The target was a putative killer suppression protein, HigA, from Alphaproteobacteria, possibly a single domain of it. The binding site combined helical surface with nearby strands and loops, and the binder was a 125-residue nanobody. All structures and outcomes here came from computation, and no affinity was measured.

Target sequence: MLVSYATTKLLKLCTTQQKLVKAFGKPCAEEIEDRITTLMAMPTLGDIPIYPPERRHKLDGRRKGQWAVEAHGGVRICLVPANTPLPRCADGSVDLTLVTEVEIVFVGDYHGES

Starting nanobody: EVQLVESGGGLVQPGGSLRLSCAASGFTFLISVFAWFRQAPGKEREGVSGIIPAAGSTYYADSVKGRFTISSDNAKNTVYLQMNSLRPEDTAVYYCARSYIVGGRTDLFENADYWGKGTLVTVSS

Computed backbone of the complex, before any changes:
């Protein structure tokens, strides 16, 4: 998929191994890179596994309309579909099988403030 | 430190071929987007071709479609530009760059944050 970033800071964090290791430690940094590699390699968001290691899932609450993939230690990569217009099923939900573009909006631990 | 090092430029006759190489280091290659740009004397720098190594997806400017082929060797952190059927108007300094997309969908040639020093390609009889 085409992967974009919400900010330049997030781009530089995700694409610089030394910055990822400093922020998350080596095992988590490697898993974040592996998840981003999978996001880029797969044709659609629907092709990202809902089972381990990715555990792609829809978010709710403050992150309604976002999806996550999981990395090491409860760290998540939060995504928004970036296709314009957003592809939808007949029921009005986003059709993940037609989402070819995603934007990374957050990388971090939900339970951590680091 | 980030480095992009181009090689393979030179002098070639019209209709000839060259292969450019770009060796990348200091950032994660596989999750990056790469592009070739060129700048002819007295002209603005223009996008030529782009690649997403993780996907193998390729992009071309209309002026080079069918003549140029971009590829990558992910094990060597290297991007290639195979230039065939070269014309005098292809004469330029060719730059390897890391391109990126921030703040929504944009052209792959719109933003780049790391640049090589360039390699000169001259096409003349």
């Amino acid at each position: 998929m085409l992967v974009s970033y919400a900010t330049t800071k997030l781009l530089k964090l995700c694409t610089t191994q030394q910055k990822l290791v400093k922020a998350f430690g080596k095992p988590c940094a490697e898993e974040i890179e592996d998840r981003i590699t999978t996001l880029m390699a797969m044709p659609t968001l629907g092709d990202i596994p809902i089972y381990p290691p990715e555990r792609r899932h829809k978010l709710d609450g403050r992150r309604k309309g976002q999806w996550a993939v999981e990395a090491h230690g409860g760290v998540r990569i939060c995504l928004v579909p970036a296709n314009t217009p957003l592809p939808r099923c007949a029921d009005g939900s986003v059709d993940l099988t037609l989402v070819t573009e995603v934007e990374i909006v957050f990388v971090g631990d939900y339970h951590g403030e680091s | 430190e980030v480095q992009l090092v181009e090689s393979g430029g030179g002098l070639v006759q019209p209709g000839g071929s060259l292969r450019l190489s770009c060796a990348a280091s200091g950032f994660t290659f596989l999750i990056s987007v790469f592009a070739w740009f060129r700048q002819a004397p007295g002209k603005e720098r223009e996008g030529v071709s782009g690649i997403i190594p993780a996907a193998g997806s390729t992009y071309y400017a209309d002026s080079v479609k069918g003549r140029f082929t971009i590829s990558s060797d992910n094990a060597k952190n290297t991007v290639y530009l195979q230039m065939n059927s070269l014309r005098p108007e292809d004469t330029a300094v060719y730059y390897c760059a890391r391109s990126y997309i921030v703040g929504g969908r944009t052209d792959l040639f719109e933003n780049a944050d790391y640049w090589g020093k360039g390699t000169l390609v001259t096409v003349s009889s």

Numbering runs sequentially along each chain, without an antibody scheme. Of the nanobody's binding loops, CDR1 initially lay against target Thr15 and a helical patch of Glu33, Ile36, Thr37 and Met40. CDR2 shared that patch, while CDR3 reached target Thr15, Leu11 and the strand carrying Ser4 and Tyr5. Every mutation below was in the binder.

## Design 1: Asp113Ser

The binder with Asp113Ser was predicted to bind far less avidly than the running best, then the starting nanobody. In CDR3, Asp113 had only grazed target Leu11 and Lys12, and serine kept no stable contact. Binder Ala54 gained target Ala41, but CDR1 lost a backbone hydrogen bond to Thr15 and its packing against Met40. The negative charge may have complemented Lys12 or helped position the loops.

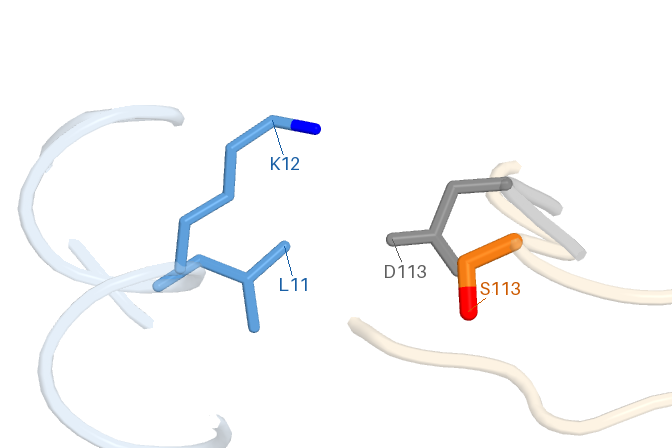
Asp113Ser near target Leu11 and Lys12, with the old side chain gray, the new one orange and target residues blue. Dashes in these pictures mark polar contacts in a single prediction; the description keeps to bonds found in a majority of the models.

## Design 2: Leu30Asp

With Leu30Asp engineered in, the target was expected to find the binder a much looser partner. Both residues at this CDR1 position merely brushed target Thr37 and Met40, so contacts did not explain the drop. A charge beside this largely nonpolar patch may have been costly to shield from water.

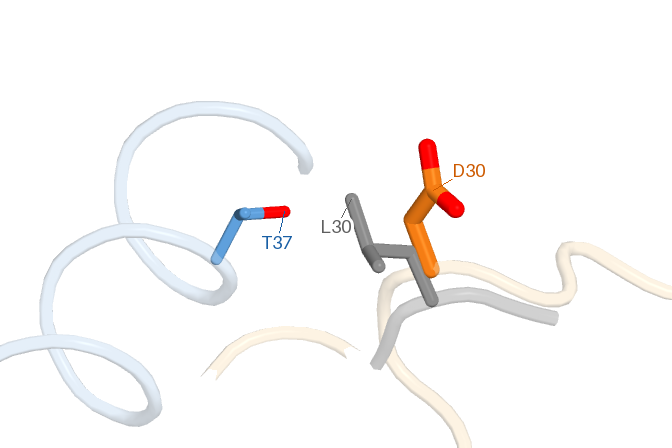
Leu30Asp beside target Thr37.

## Design 3: Thr28Leu

Thr28Leu yielded a binder predicted to be about equivalent to the running best. This CDR1 residue kept its backbone hydrogen bond to target Thr15 and its packing against Thr15 and Glu33, while leucine also reached Gln17 and Leu20. The extra contact brought no evident benefit, and threonine stayed.

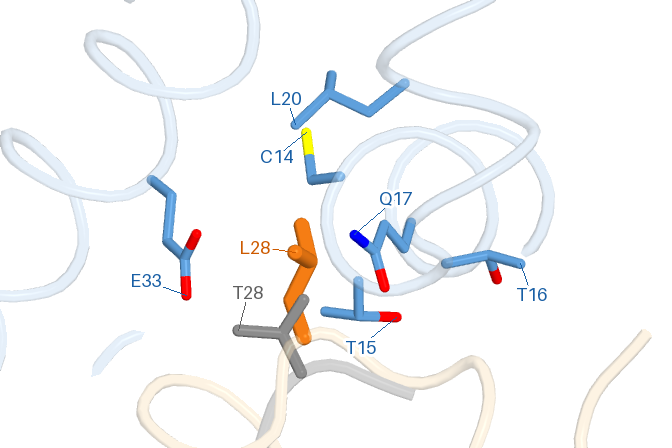
Thr28Leu with target Thr15, Gln17, Leu20 and Glu33.

## Design 4: Tyr100Met

Predicted binding under Tyr100Met was greatly improved. Both side chains at this CDR3 position rested against target Leu11, so the partner was unchanged. A flexible, nonpolar methionine plausibly fitted that leucine better than a broad, rigid ring did. This design became the running best.

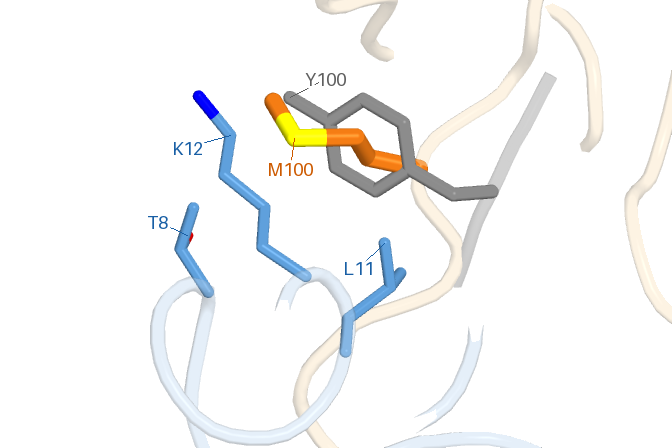
Tyr100Met with target Thr8, Leu11 and Lys12.

## Design 5: Ala55Tyr

Ala55Tyr against the running best gave the predicted advantage to the running best. In CDR2, alanine had packed against target Met40, and tyrosine added Met1, while binder Phe27 gained a backbone hydrogen bond to Gln17. These gains did not account for the decline, though the ring may have been too bulky to sit comfortably.

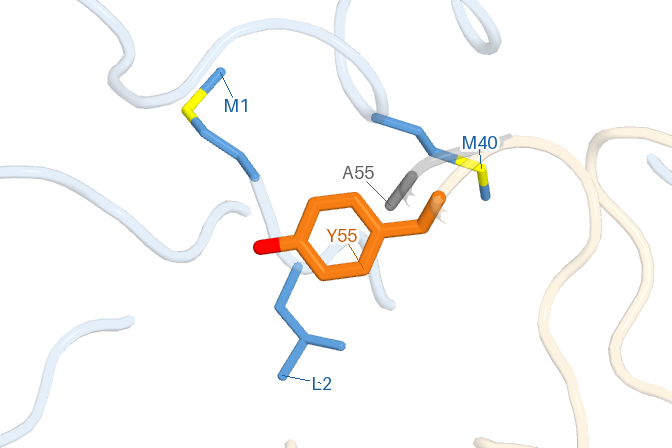
Ala55Tyr with target Met1, Leu2 and Met40.

## Design 6: Met100Leu

The binder with Met100Leu was expected to bind about as avidly as the running best. Leucine held on to target Leu11 and added Thr8, while binder Ile31 slipped off Glu33. Either medium-sized aliphatic side chain apparently served, and methionine was retained.

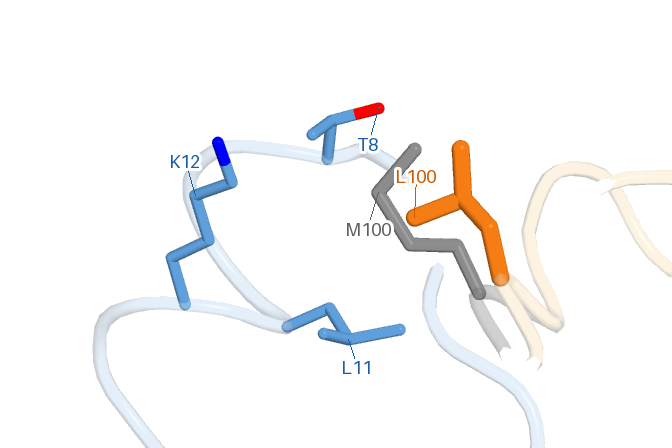
Met100Leu with target Thr8, Leu11 and Lys12.

## Design 7: Tyr114Phe

Given Tyr114Phe, the target was predicted to find the binder an essentially unchanged partner. Tyrosine at the end of CDR3 had skimmed target Lys12, whereas phenylalanine made no lasting contact, and binder Ile31 again left Glu33. The hydroxyl seemed to contribute little, and the mutation was not kept.

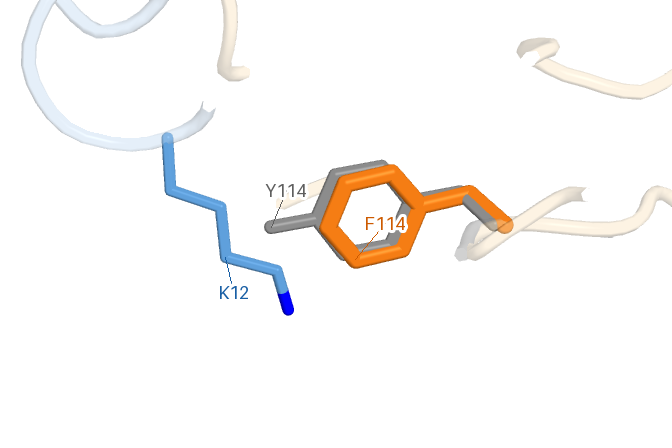
Tyr114Phe near target Lys12.

## Design 8: Gly103Pro

Gly103Pro produced a binder on a par with the running best in predicted affinity. Proline, which has no backbone NH, gave up this CDR3 glycine's hydrogen bond to target Tyr5 and leaned on target Glu103. Binder Ile101 also lost its bond to Tyr5, and Val102 and Thr106 lost packing against Thr7 and Leu2, respectively. A stiffer loop may have offset these losses, but glycine stayed.

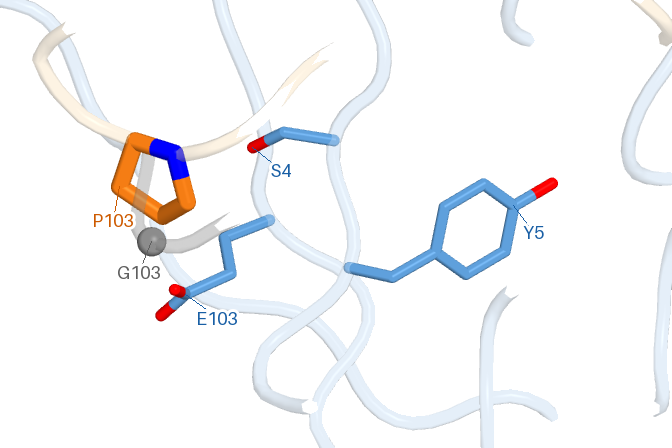
Gly103Pro with target Ser4, Tyr5 and Glu103.

## Design 9: Ser32Asn

Modelled binding under Ser32Asn was impaired. The CDR1 serine had hardly reached target Thr15, whereas asparagine packed against it and hydrogen-bonded to its backbone. Binder Ile31 lost Glu33, but that had been tolerated before. The new bond perhaps failed to repay the cost of burying a larger polar group.

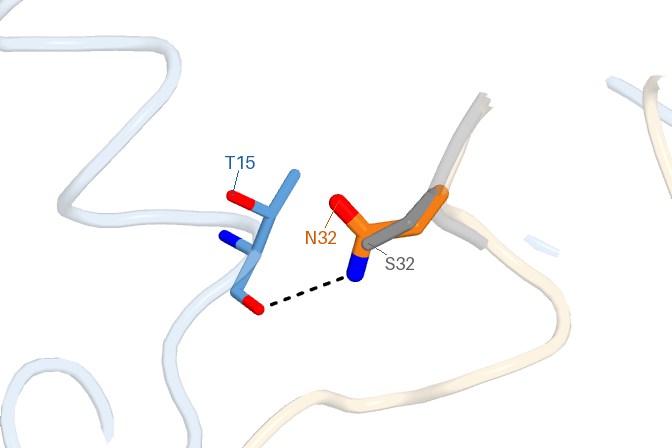
Ser32Asn beside target Thr15.

## Design 10: Phe27Thr

Comparing Phe27Thr with the running best, the predicted advantage went to the variant. The CDR1 phenylalanine had only glanced off target Thr15, but threonine hydrogen-bonded to its backbone. Binder Arg98 gained a bond to that backbone too, although Asp113 lost packing against Lys12. A small hydroxyl-bearing residue probably helped satisfy the exposed backbone groups there. The mutation joined Met100 in the running best.

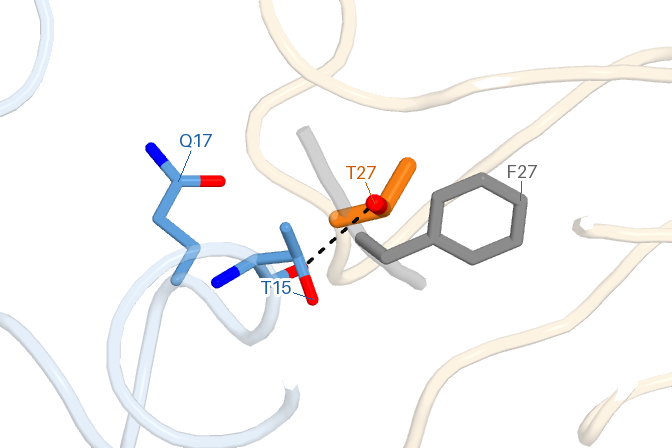
Phe27Thr with target Thr15 and Gln17.

## Design 11: Gly104Arg

The binder with Gly104Arg was predicted to match the running best in avidity. The CDR3 glycine had lain in light contact with target Glu103. Arginine formed a salt bridge with it, packed against Ala82 and hydrogen-bonded to the Ala82 backbone. Exposed salt bridges often gain little because water competes for both charges, which may have applied here. Glycine remained.

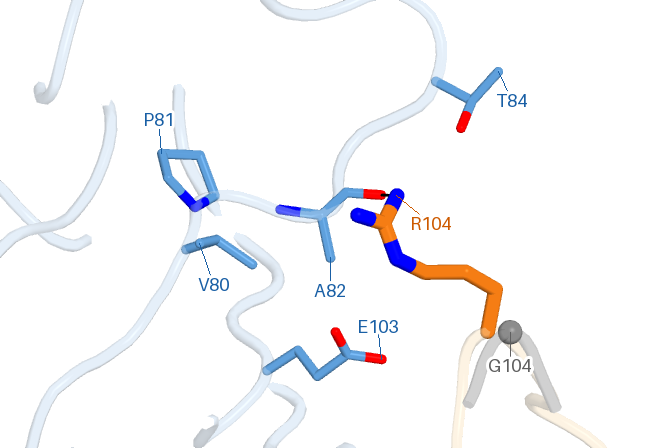
Gly104Arg with target Ala82 and Glu103.

## Design 12: Ile101Phe

With Ile101Phe built in, the target was expected to find the binder a tighter partner. This CDR3 position kept its packing against target Ser4 and its backbone hydrogen bond to Tyr5, and the ring extended to Leu2. It probably covered more nonpolar surface without disturbing the backbone pairing. The running best now carried Thr27, Met100 and Phe101.

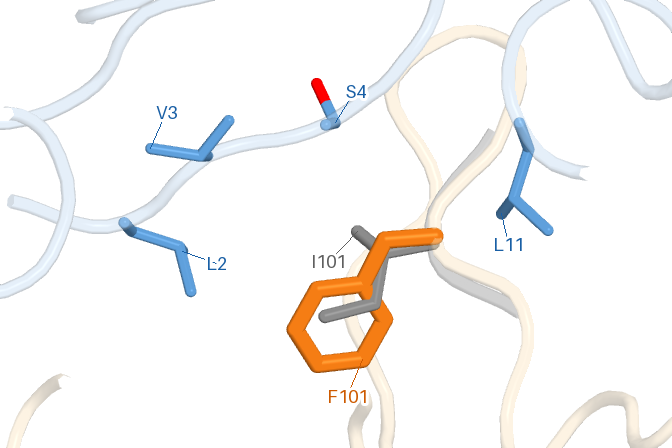
Ile101Phe with target Leu2, Val3, Ser4 and Leu11.

## Design 13: Gly103Arg

Gly103Arg gave a binder computed to be roughly equivalent to the running best. Arginine preserved the backbone hydrogen bond to target Tyr5 and added no contact. Its flexible side chain presumably stayed out of the way, and it was not adopted.

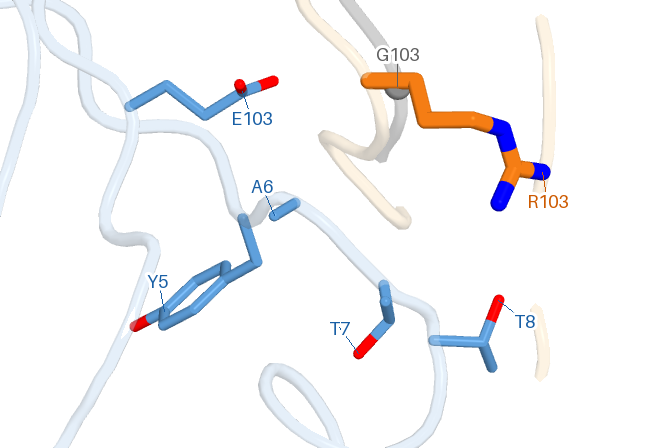
Gly103Arg with target Tyr5, Ala6, Thr7 and Glu103.

## Design 14: Gly26His

Predicted binding under Gly26His was preserved. Both residues at the start of CDR1 made the same backbone hydrogen bond with target Gln17. That interaction apparently needed no particular side chain, and glycine was kept.

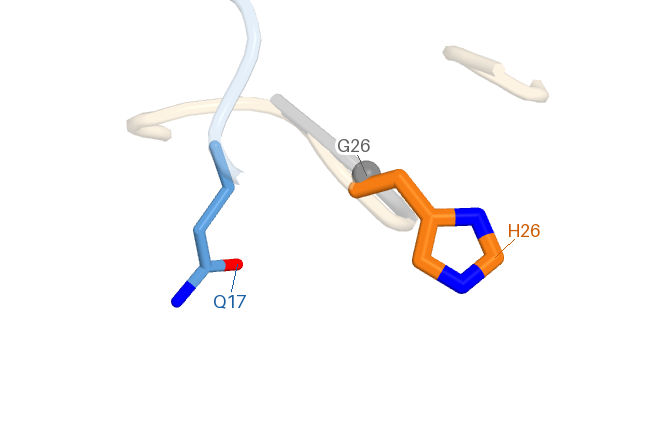
Gly26His beside target Gln17.

## Design 15: Thr106Lys

Thr106Lys versus the running best was a predicted tie. Like threonine, the CDR3 lysine packed against target Leu2, and it added Ser4 and a salt bridge to target Glu101. Binder Gly104, however, lost its backbone hydrogen bond to target Glu103. Gains and losses may have cancelled, and threonine stayed.

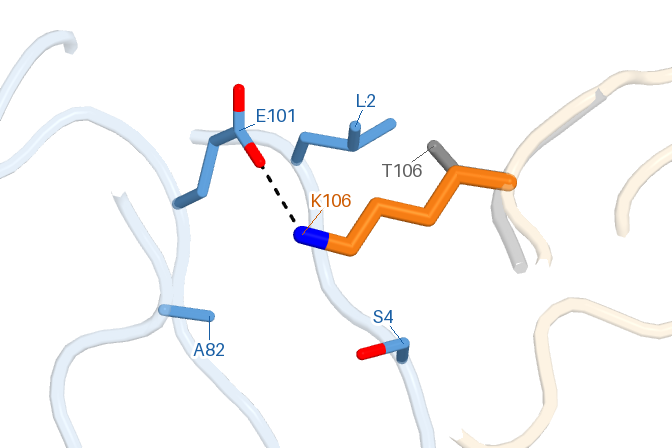
Thr106Lys with target Leu2, Ser4 and Glu101.

## Design 16: Phe29Arg

The binder with Phe29Arg was expected to bind far less avidly than the running best. Phenylalanine had scarcely met target Glu33, and the variant could not be placed reliably on the target, leaving its contacts unknown. This CDR1 phenylalanine commonly points into a nanobody's core, so a charge may have disrupted the loop's shape.

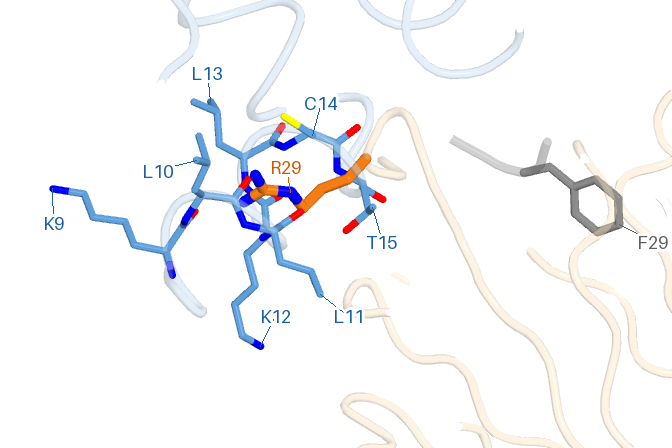
Phe29Arg, laid onto the earlier design's pose, with target Lys9 through Thr15.

## Design 17: Gly103Phe

Faced with Gly103Phe, the target was predicted to find the binder a looser partner. The backbone hydrogen bond to target Tyr5 disappeared, and the ring only skirted Tyr5, Ala6 and Thr7. Proline had lost that bond without penalty, so its loss was an incomplete explanation. A bulky, rigid ring may have fitted worse than compact proline or flexible arginine.

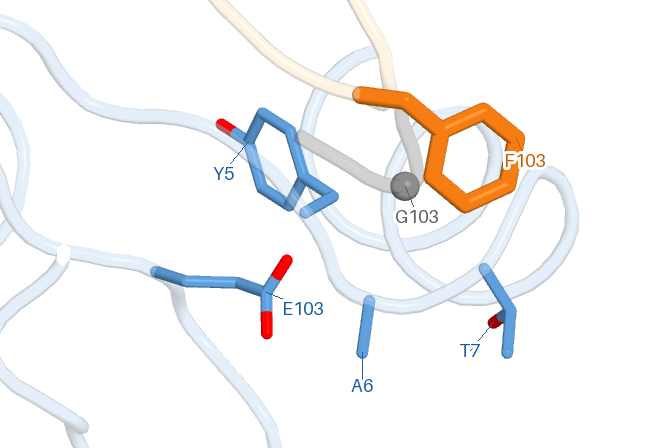
Gly103Phe with target Tyr5, Ala6, Thr7 and Glu103.

## Design 18: Met100Ser

Met100Ser yielded a looser binder in the prediction. Serine still touched target Leu11, but binder Val102 lost Thr8, Gly104 lost its bond to target Glu103, and Thr106 lost Leu2. Taken with tyrosine and leucine, this suggested that a medium-sized nonpolar side chain best covered Leu11 and supported the rest of CDR3.

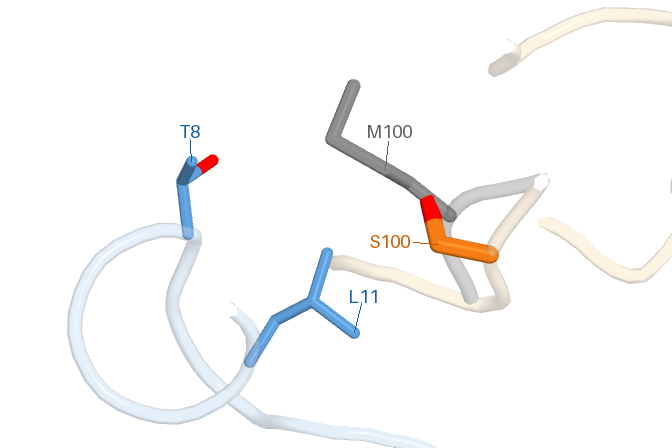
Met100Ser with target Thr8 and Leu11.

## Design 19: Val102Thr

Computed binding under Val102Thr was weakened. The CDR3 valine had nestled against target Thr7, Thr8 and Leu11, whereas threonine made only faint contact with Val3, Ser4, Tyr5 and Leu11. Binder Glu1 gained a backbone hydrogen bond to Gln18 without rescuing the design. As the two side chains are similar in shape, replacing a methyl with a hydroxyl probably spoiled a hydrophobic fit.

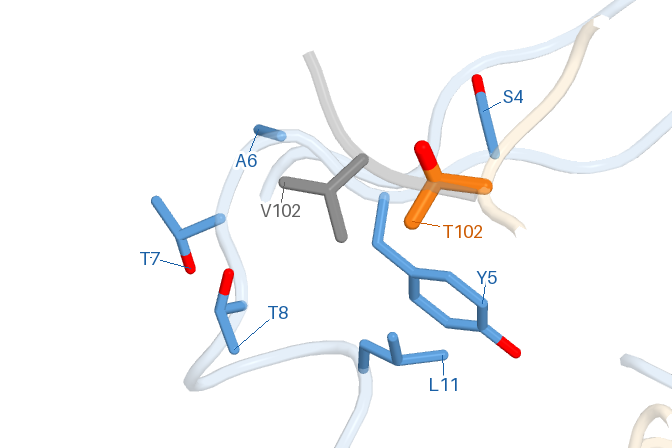
Val102Thr with target Tyr5, Thr7, Thr8 and Leu11.

## What the target wanted

The overall best was design 12, which combined Phe27Thr, Tyr100Met and Ile101Phe. It was predicted to bind far better than the starting nanobody, with a confidently modelled interface.

Final nanobody: EVQLVESGGGLVQPGGSLRLSCAASGTTFLISVFAWFRQAPGKEREGVSGIIPAAGSTYYADSVKGRFTISSDNAKNTVYLQMNSLRPEDTAVYYCARSMFVGGRTDLFENADYWGKGTLVTVSS

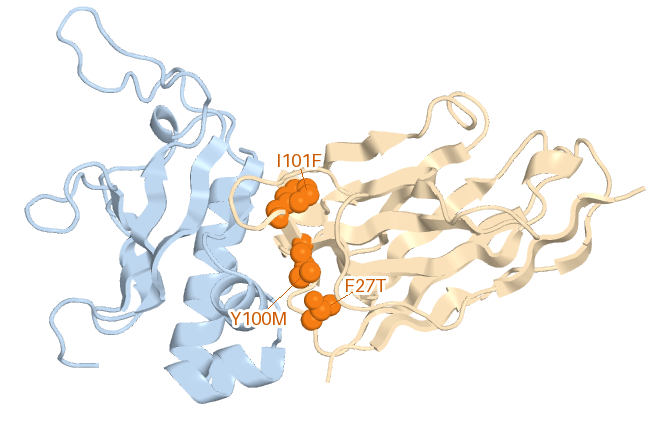
The whole final complex, with the target pale blue, the binder pale orange and side chains that differ from the start as orange spheres.

The predictions favored a hydrophobic stretch in CDR3: methionine or leucine at binder position 100 against target Leu11, phenylalanine at 101 over Leu2 and Ser4, and valine at 102 against Thr7, Thr8 and Leu11. Backbone hydrogen bonds joined binder positions 101 and 103 to target Tyr5.

Around target Thr15, they favored the small, polar binder Thr27, alongside hydrogen bonds from Thr28 and Arg98. Binder Ile31, Ala54 and Ala55 covered the helical patch around target Met40, although only Ala55 was varied. The predictions also favored keeping binder Phe29, Leu30 and Asp113, the last forming a salt bridge with target Lys12 in the final model.

They disfavored arginine at binder position 29, aspartate at 30, asparagine at 32, aromatic rings at 55, 100 and 103, small polar residues at 100 and 102, and serine at 113. New salt bridges from positions 104 and 106 brought no predicted gain, so the fit of a side chain appeared to matter more than added contacts.